Redesigning a nanobody against a RelE/ParE family toxin, one step at a time

The surface in question is mostly helical, with a small contribution from neighboring strands. Greasy side chains form its middle, and arginines and glutamates are scattered around them. It belongs to a type II toxin-antitoxin system RelE/ParE family toxin from the Terrabacteria group, and the binder covering it is a nanobody. In such systems, a partner antitoxin normally keeps the toxin in check. Every structure described here is a computed model, and every verdict on binding was inferred from such models; nothing was measured.

The target sequence: MNLKYKVTFSSEAEKNLRKIDRVTARRIFISLEELSNDPFNNPNTKKMKGKEGMIFRLRVGAYRIIYEVLNNELIIFVVRIGPRGDIYK

The starting nanobody: QVQLQESGGGLVQAGGSLRLSCAASGSVSIFYLAGWYRQAPGKEREFVAAIWLFGVTYYADSVKGRFTISRDNAKNTVYLQMNSLKPEDTAVYYCAVFLLRDSSSEYWGQGTQVTVSS

In silico complex, binder last:
């Protein structure tokens, strides 16, 4: 697998991932793989209002992934993963 | 169909090191989760370490700081570096993988024996 962007995880996102059931986690990783190949034209993403830089959310079912695009380094930095009701705190 | 082959086990003195490998072959897509489990005689199989796609790792408390899991996606291979080995690490070590595009099936190796002598 050759990914255009490298995906990395914050400590908080790693903790989030460990709590997520395997089936949901698989769906998240499928979506992250797709995102890593084209982070700017994915229909399940939105830029987050009121945030400086390139902060986005990726929708995967009832879950949201908050991530930053470090475009000069070709990195997608996953900040947080959680159900939609909890993710914006 | 996926076949998993563990290697790298053997006999080692306490305090020593071993590196286990688990190579996947066959109709292999990338795996989103891979891990190592172990089973000592007369005991239940227990979790040792796991690595997710993109490198997130998780360890059993008993091996934290001594074992390091890693993966090479180009080779469809998972590694377990085991340092500071203790007699209680003696077990058959199994790798397991979960394919990104086949979530209904998990695949297990046949196991490799690790024996740590005092």
């Amino acid at each position: 697998m050759n990914l255009k962007y490298k995906v990395t995880f914050s400590s908080e996102a790693e903790k989030n991932l460990r709590k997520i059931d395997r089936v949901t986690a698989r769906r998240i990783f499928i979506s992250l793989e797709e995102l890593s190949n084209d982070p700017f034209n994915n229909p399940n993403t939105k830029k987050m209002k009121g945030k400086e830089g390139m902060i986005f959310r990726l929708r995967v079912g009832a879950y949201r992934i908050i991530y930053e695009v470090l475009n000069n380094e070709l990195i997608i930095f996953v900040v947080r993963i959680g159900p939609r009701g909890d993710i914006y705190k | 169909q996926v076949q998993l082959q563990e290697s790298g086990g053997g006999l080692v003195q306490a305090g020593g090191s071993l590196r286990l490998s688990c190579a996947a072959s066959g109709s292999v897509s990338i795996f989103y989760l891979a891990g190592w489990y172990r089973q000592a005689p007369g005991k239940e199989r227990e979790f040792v370490a796991a690595i997710w796609l993109f490198g997130v790792t998780y360890y059993a408390d008993s091996v934290k700081g001594r074992f390091t899991i890693s993966r090479d996606n180009a080779k469809n291979t998972v590694y377990l570096q085991m340092n500071s080995l203790k007699p209680e690490d003696t077990a058959v070590y199994y790798c397991a993988v979960f394919l990104l595009r086949d979530s209904s099936s998990e695949y297990w190796g046949q196991g490799t024996q690790v024996t740590v002598s005092s």

Residues are numbered sequentially along each chain as shown, not by an antibody numbering scheme.

In the starting model, the nanobody's Phe54, in the second binding loop (CDR2), had the broadest greasy contact, lying against the target's Val7, Phe9, Phe29, Leu32 and Glu33. Its CDR2 neighbors Trp52, Leu53, Val56 and Tyr58 spread over the target's Leu17, Phe29, Phe9 and Arg18, among others. From CDR1, Tyr32 and Leu33 met the target's Arg22. From CDR3, Phe98 also covered Arg22, Leu100 packed on Phe29 and Ile30, Arg101 formed a salt bridge with Glu33, and Glu106 formed one with Arg22. Each step below changed one or more nanobody residues and was compared with the incumbent, the best design so far.

The first step was Tyr32→Asp/Val56→Glu/Phe98→Ala/Arg101→Ile. Predicted binding was greatly reduced, and the starting design remained the incumbent. Tyr32 had packed on the target's Arg22, Arg26 and Phe29, Val56 on Phe9, Glu14 and Leu17, and Phe98 on Arg22, while Arg101 had paired with Glu33. The model gave no reliable placement for the replacements. A likely contributor is the loss of greasy surface and of the Arg101 charge pair, though the four mutations cannot be separated.

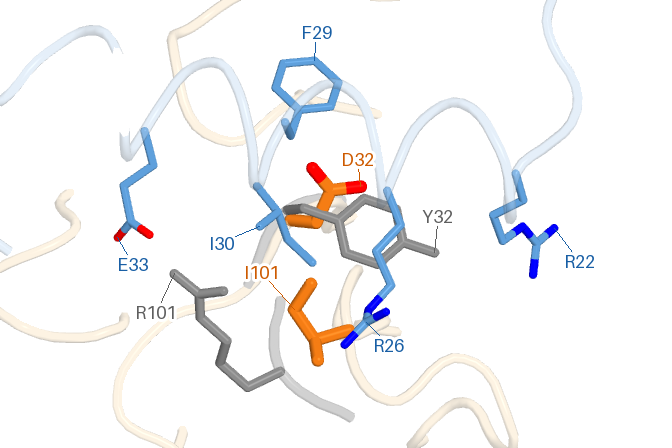
Tyr32→Asp and Arg101→Ile laid onto the earlier design's pose, with the old side chains gray, the new ones orange and the target's Arg22, Arg26, Phe29, Ile30 and Glu33 blue. Here and below, any dashes link polar atoms that lie close in one sampled model; the text goes by what most predictions agree on, which may be fewer bonds.

Next came Leu33→Trp/Phe54→Glu/Thr57→Pro/Tyr58→Ser, for which a large loss was predicted. The incumbent stayed. Leu33 had rested on the target's Arg22 and Tyr58 on Arg18, while Thr57 had only a marginal contact with Arg18. The most exposed change was probably at Phe54, where a negative charge replaced an aromatic ring in a greasy pocket that also contains the target's Glu33. The new pose was too uncertain to show which mutation mattered most.

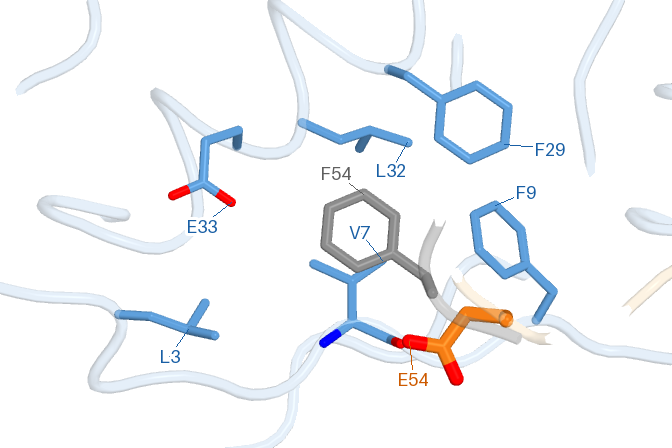
Phe54→Glu near the target's Leu3, Val7, Phe9, Phe29, Leu32 and Glu33.

The third step made a single mutation in CDR3, Ser103→Pro. Predicted binding was reduced, so the starting design was kept. Ser103 had made only slight contact with the target's Arg26, and no dependable contact could be read for the proline. Proline restricts the backbone, which may have disturbed the loop, but the contacts themselves do not explain the loss.

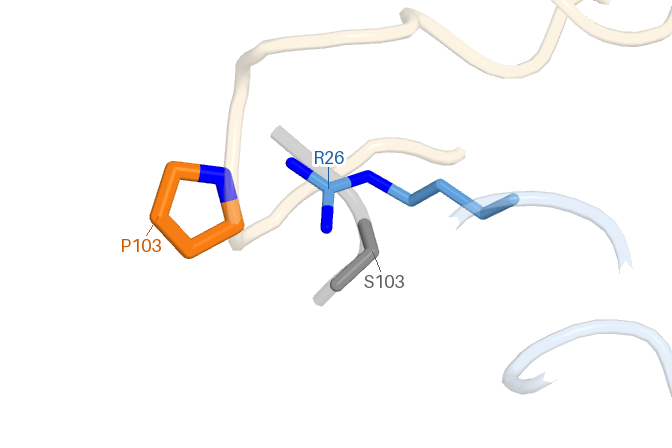
Ser103→Pro laid onto the earlier design's pose, beside the target's Arg26.

Tyr32→Phe/Phe98→Trp followed, and predicted binding improved. This pair became the incumbent. In CDR1, Phe32 kept its packing on the target's Arg26 and Phe29, exchanging Arg22 for Ala25. In CDR3, Trp98 still lay on Arg22, now with a larger aromatic surface. Both positions stayed aromatic, and the extra greasy character may have helped, but the two mutations were never tested apart.

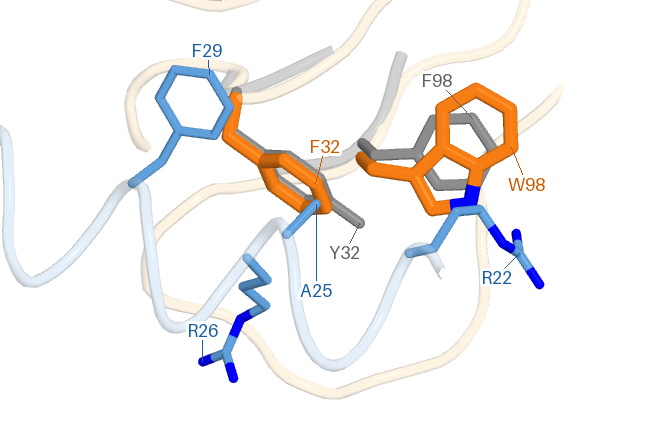
Tyr32→Phe and Phe98→Trp around the target's Arg22, Ala25, Arg26 and Phe29.

From that design, the fifth step tried Phe54→Leu/Glu106→Asp. It brought a large predicted loss, and the incumbent was unchanged. Phe54 had been packing on the target's Val7, Phe9, Phe29 and Leu32. Glu106 no longer had a lasting target contact in this incumbent, despite its salt bridge in the starting model. Leucine is greasy but lacks the flat ring of phenylalanine, which may have mattered in the pocket; the uncertain new pose leaves the share of each mutation open.

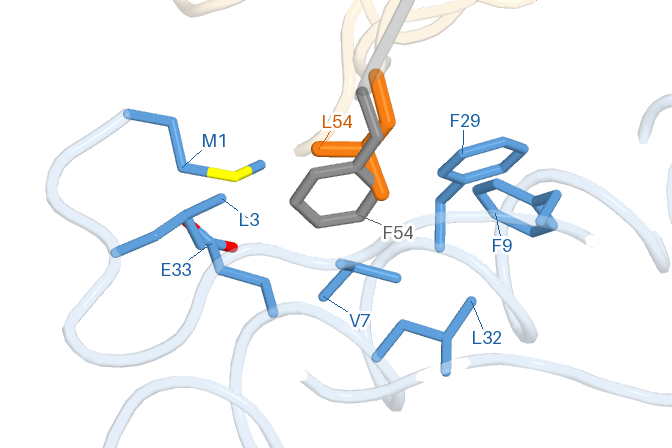
Phe54→Leu near the target's Met1, Leu3, Val7, Phe9, Phe29, Leu32 and Glu33.

Then two CDR2 side chains were cut back together, Phe54→Ala/Tyr58→Gly. Predicted binding was about unchanged, and the incumbent was retained. Ala54 kept only the contact with the target's Phe9, and Gly58 had little left against Arg18. Elsewhere, Trp52 moved from the target's Ala25 toward Arg18, the backbone of Thr57 hydrogen-bonded to Arg18, and Arg101 packed on Ile30. These new contacts may have offset the lost surface. The result warns against treating the size of a contact as proof of its importance.

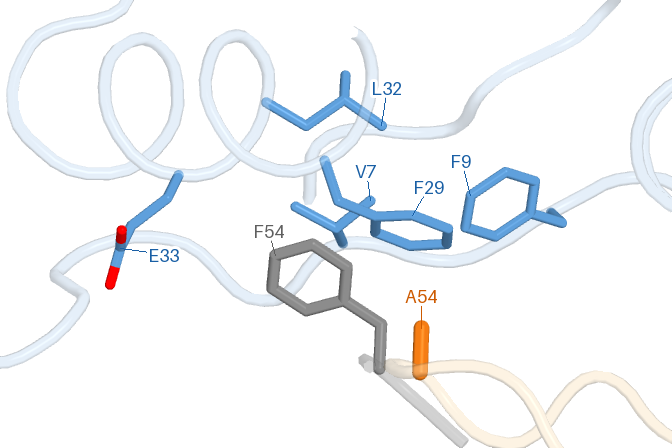
Phe54→Ala near the target's Val7, Phe9, Phe29, Leu32 and Glu33.

The seventh step combined Leu53→Arg/Tyr58→Lys/Arg101→Lys/Ser103→Thr. Predicted binding was greatly reduced, and the design was not carried forward. Leu53 had packed on the target's Phe29, Tyr58 on Arg18, and Arg101 had held its salt bridge with Glu33; Ser103 had been only lightly involved with Arg26. One plausible problem is the new positive charge at position 58, close to the target's own Arg18. No confident arrangement emerged, so blame cannot be assigned.

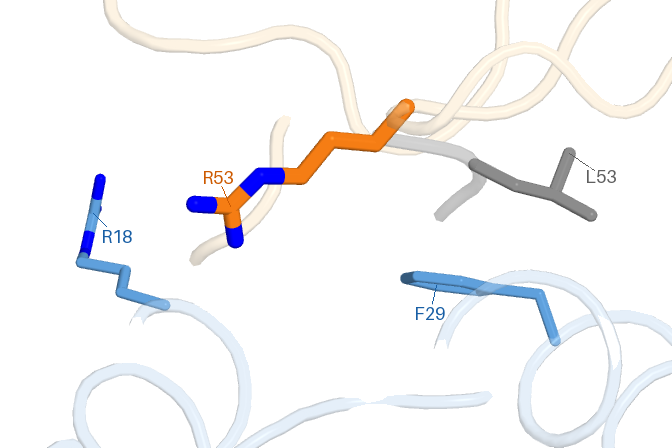
Leu53→Arg near the target's Arg18 and Phe29.

A single CDR2 mutation came next, Trp52→Tyr. It gave a predicted gain and became the incumbent. The tryptophan had packed on the target's Leu17, Ala25 and Phe29; the tyrosine kept Leu17 and Phe29 but let go of Ala25. Neighboring Leu53 also picked up a contact with the target's Glu33. The smaller aromatic ring may simply suit this spot better, since here the mutation stood alone.

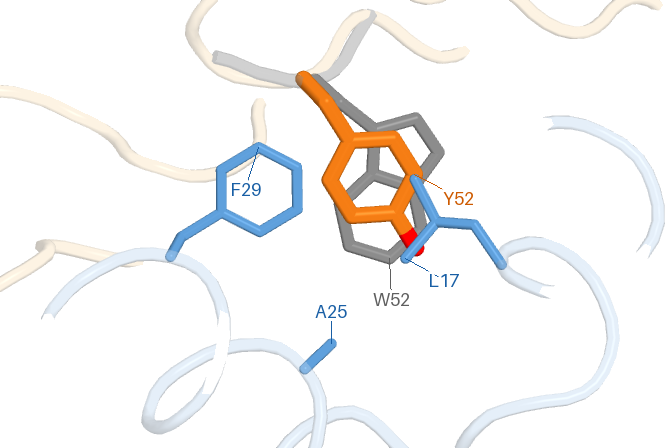
Trp52→Tyr against the target's Leu17, Ala25 and Phe29.

Ser103→Pro was then tried again, this time on the updated incumbent with Phe32, Tyr52 and Trp98. Predicted binding was roughly unchanged, so the serine stayed. Both residues only grazed the target's Arg26, which fits the flat result. The same mutation had been predicted to hurt the starting design, so its effect seems to depend on the residues around it.

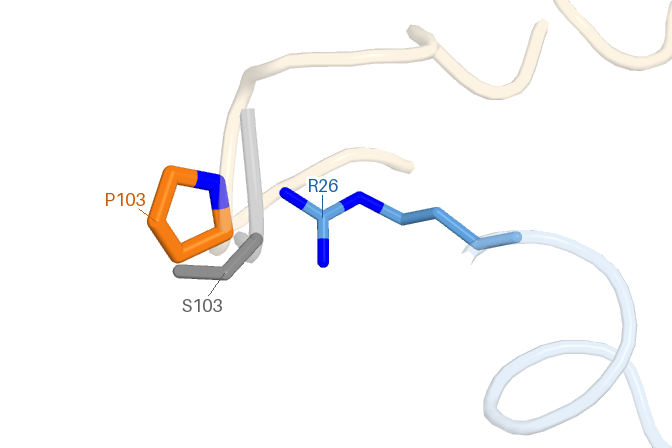
Ser103→Pro beside the target's Arg26, in the updated design.

The tenth step was Phe54→Gly/Tyr58→Asn/Trp98→Asp/Ser103→Pro. Predicted binding was reduced, and the incumbent held. Gly54 lost all lasting contact with the target's greasy pocket. Tyr58, whose side chain had hydrogen-bonded to the backbone of the target's Glu14 and Arg18, gave way to an asparagine that only packed on Arg18. Asp98 did gain a salt bridge with Arg22, and the backbones of Thr57 and Leu99 gained hydrogen bonds to Arg18 and Arg26. Those polar gains apparently did not make up for the lost aromatic surface.

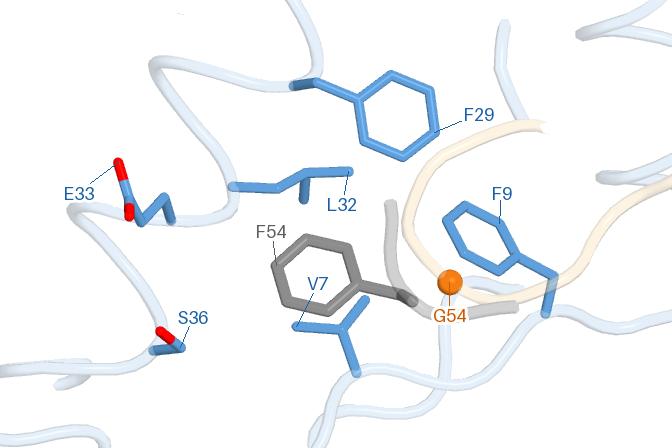
Phe54→Gly near the target's Val7, Phe9, Phe29, Leu32, Glu33 and Ser36.

Position 32 in CDR1 was tested by itself with Phe32→Val. A large loss in predicted binding followed, and Phe32 was kept. The phenylalanine had packed on the target's Ala25, Arg26 and Phe29. Valine is also greasy but smaller and has no ring, so it probably could not cover the same area. The model did not place it with confidence.

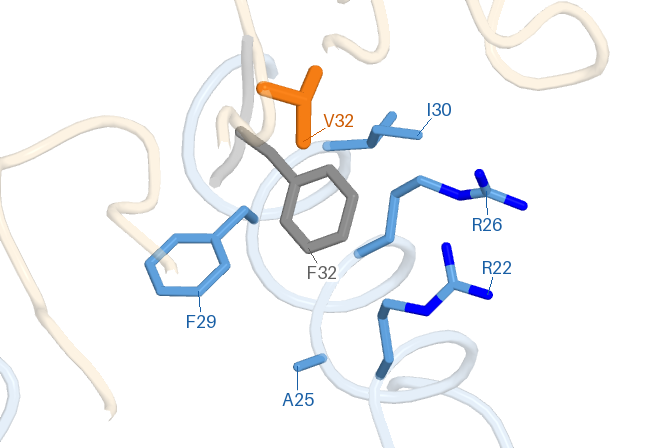
Phe32→Val near the target's Arg22, Ala25, Arg26, Phe29 and Ile30.

With Tyr52→Phe/Leu99→Tyr, predicted binding was again reduced, and the incumbent remained. Phe52 kept the target's Phe29 but lost Leu17, and Leu53 lost its contact with Glu33. In CDR3, residue 99 made only glancing contact with Arg26 both before and after. Phenylalanine differs from tyrosine only by the hydroxyl group, so that polar group may be useful at position 52, although the change at 99 came along with it.

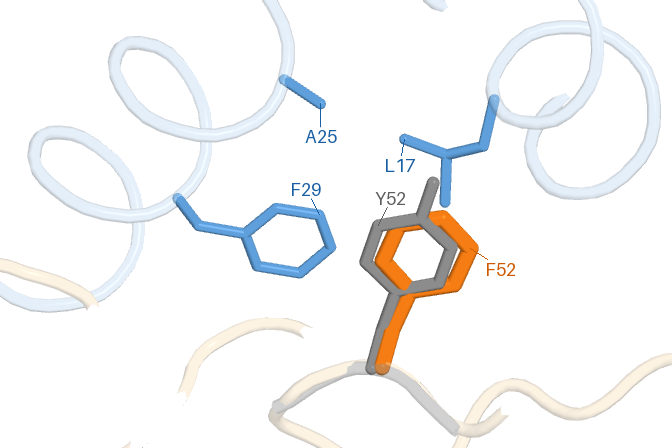
Tyr52→Phe against the target's Leu17, Ala25 and Phe29.

Another CDR2-centered set followed: Tyr52→Leu/Leu53→Phe/Tyr58→Lys/Ser103→Gly. The predicted loss was large, and none of these mutations was carried forward. Tyr52 had covered the target's Leu17 and Phe29, Leu53 had met Phe29 and Glu33, and Tyr58 had held the backbone of Glu14 and Arg18 while packing on both. Lysine again put a positive charge near Arg18, a likely but unisolated drawback. The replacements had no trustworthy pose.

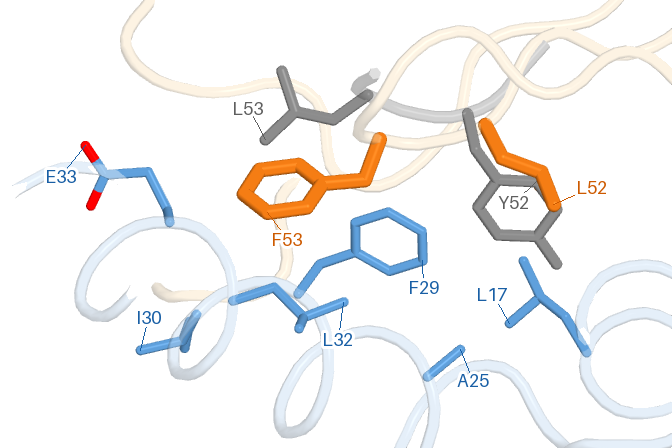
Tyr52→Leu and Leu53→Phe laid onto the earlier design's pose, near the target's Leu17, Ala25, Phe29, Ile30, Leu32 and Glu33.

The next step paired Phe54→Leu/Tyr58→Phe. It was predicted to bind far less well, and the incumbent stood. This time the contacts could be read. Leu54 still packed on the target's Val7, Phe9 and Phe29 but lost Leu32 and Glu33. Phe58 kept Arg18 but lost Glu14 and the hydrogen bonds to the target's backbone, as expected for a side chain without a hydroxyl group. Tyr52 gained Ala25, while Leu53 and Leu100 both lost Glu33. The two mutations' effects remain entangled.

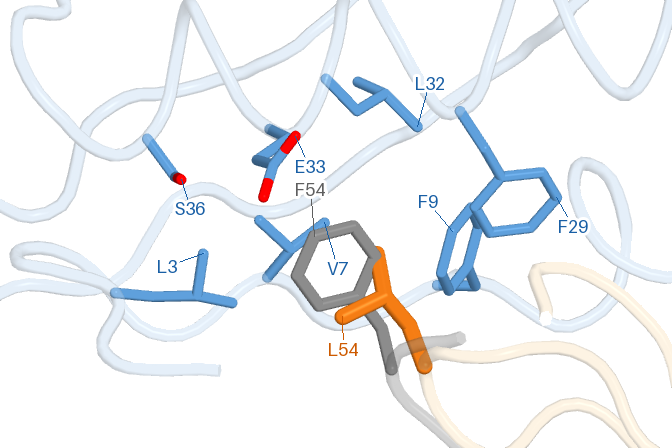
Phe54→Leu near the target's Leu3, Val7, Phe9, Phe29, Leu32, Glu33 and Ser36.

Val28→Thr/Ser103→Pro/Ser104→Asp/Ser105→Gly then changed one CDR1 residue and a short stretch of CDR3. Predicted binding improved, and all four mutations entered the incumbent. Pro103 now packed on the target's Arg26, where the serine had only brushed it. Positions 28, 104 and 105 had no lasting target contact before or after, and Leu53 lost Glu33. Since Ser103→Pro alone had left the previous incumbent about unchanged, the gain cannot be credited to proline by itself, and the contacts do not fully explain it.

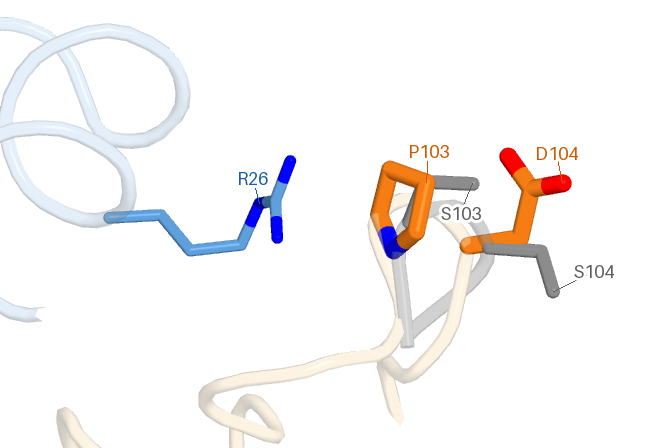
Ser103→Pro and Ser104→Asp near the target's Arg26.

On this new design, Phe32→Ala/Leu100→Phe was tried. Predicted binding was greatly reduced, and the incumbent was kept. Phe32 had packed on the target's Arg22, Ala25, Arg26 and Phe29. Leu100, in CDR3, had packed on Phe29, Ile30 and Glu33 while its backbone hydrogen-bonded to Arg26. Alanine removed most of the surface at position 32, a probable cause, but the larger residue at 100 may also have played a part. The new pose was unreliable.

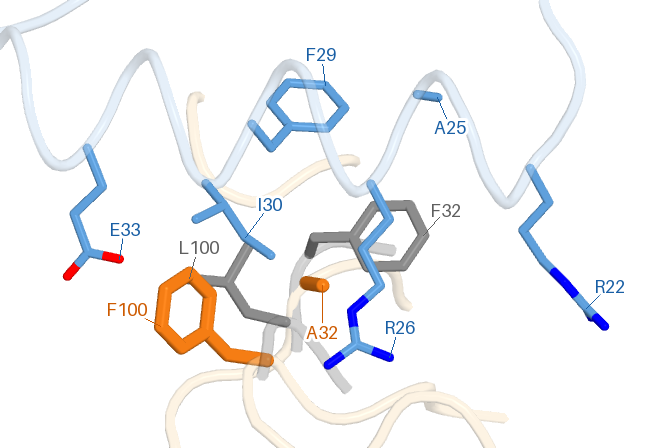
Phe32→Ala and Leu100→Phe near the target's Arg22, Ala25, Arg26, Phe29, Ile30 and Glu33.

Phe32→Gln tested the CDR1 position alone once more. The predicted loss was large, leaving the phenylalanine in place. Glutamine has some length but is polar and has no ring, a poor match for a residue that had packed on the target's Ala25 and Phe29 as well as on Arg22 and Arg26. Its own contacts could not be assigned with any confidence.

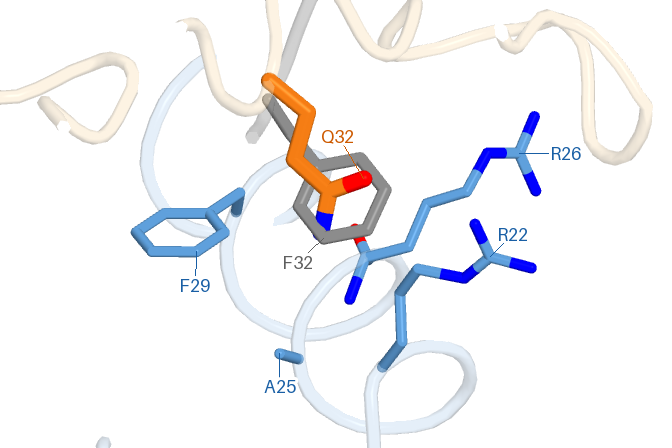
Phe32→Gln near the target's Arg22, Ala25, Arg26 and Phe29.

At the far edge of CDR2, Tyr59→Gly was made by itself. Predicted binding was about unchanged, and the incumbent kept its tyrosine. Tyr59 had only skimmed the target's Arg18, and the glycine had no lasting contact at all. With so little to lose at the interface, a neutral result is unsurprising.

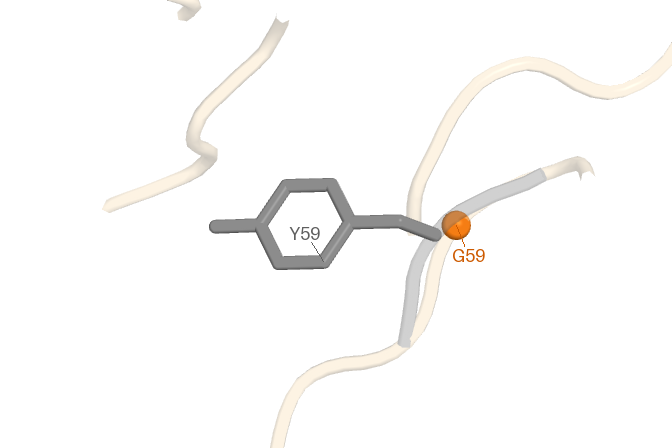
Tyr59→Gly, where no target residue is close enough to be drawn.

The following step was Leu33→Thr/Phe54→Trp/Tyr58→Arg/Leu99→Tyr. Predicted binding was greatly reduced, and the incumbent was untouched. Leu33 had packed on the target's Arg22, Phe54 had filled its greasy pocket, and Tyr58 had bonded to the backbone of Glu14 and Arg18; Leu99 had been marginal. Arginine at 58 would sit near the target's Arg18, and like charges repel, but no mutation was isolated and the new pose was not dependable.

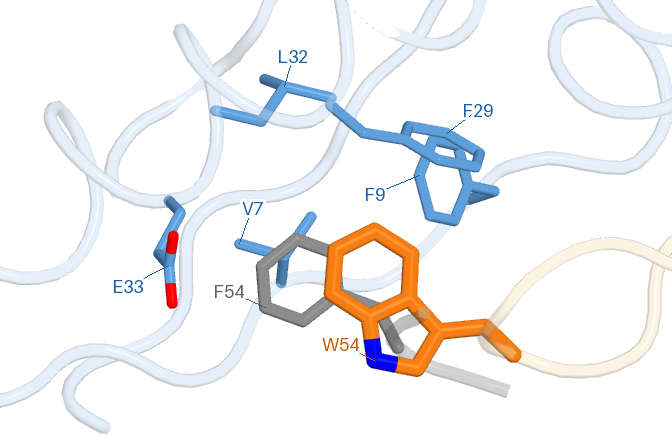
Phe54→Trp near the target's Val7, Phe9, Phe29, Leu32 and Glu33.

That was the end of the run. The best design overall was the one carrying Thr28, Phe32, Tyr52, Trp98, Pro103, Asp104 and Gly105, with a large predicted improvement in binding over the starting nanobody.

The final nanobody: QVQLQESGGGLVQAGGSLRLSCAASGSTSIFFLAGWYRQAPGKEREFVAAIYLFGVTYYADSVKGRFTISRDNAKNTVYLQMNSLKPEDTAVYYCAVWLLRDPDGEYWGQGTQVTVSS

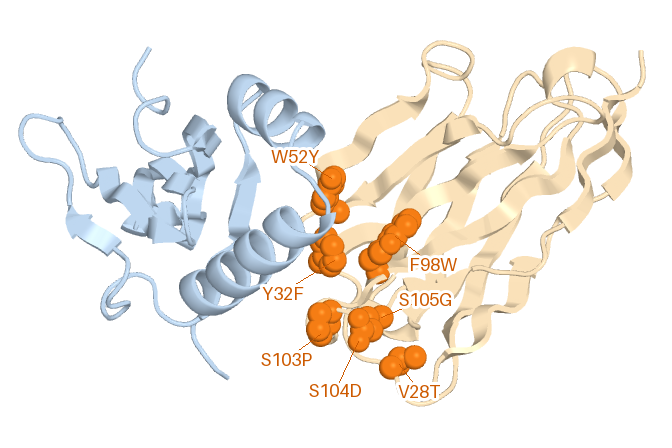
The whole final complex, with the target in pale blue, the binder in pale orange and the side chains that differ from the start shown as orange spheres.

What does this target want from a binder? The clearest prediction concerns nanobody position 32, over the target's Ala25, Arg26 and Phe29. It favors an aromatic residue, with phenylalanine in the best design; valine and glutamine each failed there alone in the predictions. Position 52, over Leu17 and Phe29, favors tyrosine. It was predicted to beat tryptophan in a direct swap, while phenylalanine and leucine fared worse only in combination with other mutations.

Other preferences are less certain. Position 54 fills the pocket around Val7, Phe9, Phe29 and Leu32, and phenylalanine was never improved on. Yet alanine there, paired with glycine at 58, left an earlier design about unchanged, so the ring is favored rather than proven essential. At 58, tyrosine can bond to the backbone of Glu14 and Arg18; lysine and arginine are best avoided beside Arg18, though they were only tested in company. An aromatic residue at 98 suits Arg22, and aspartate's salt bridge there came with a predicted loss in a mixed set.

Leucines at 33, 53 and 100, valine at 56 and the Arg101 pairing with Glu33 are sensible to keep, since every set that changed them was predicted to be worse, but none was tested alone. Position 59 appears free to vary. Proline at 103 depends on its surroundings: it was predicted to hurt the starting design, to be neutral later, and to be part of a gain only alongside Thr28, Asp104 and Gly105. Overall, the predictions favor aromatic and greasy side chains over the helical center, with charge kept for places where it meets its opposite, and even there a new salt bridge may not repay the loss of a well-packed ring.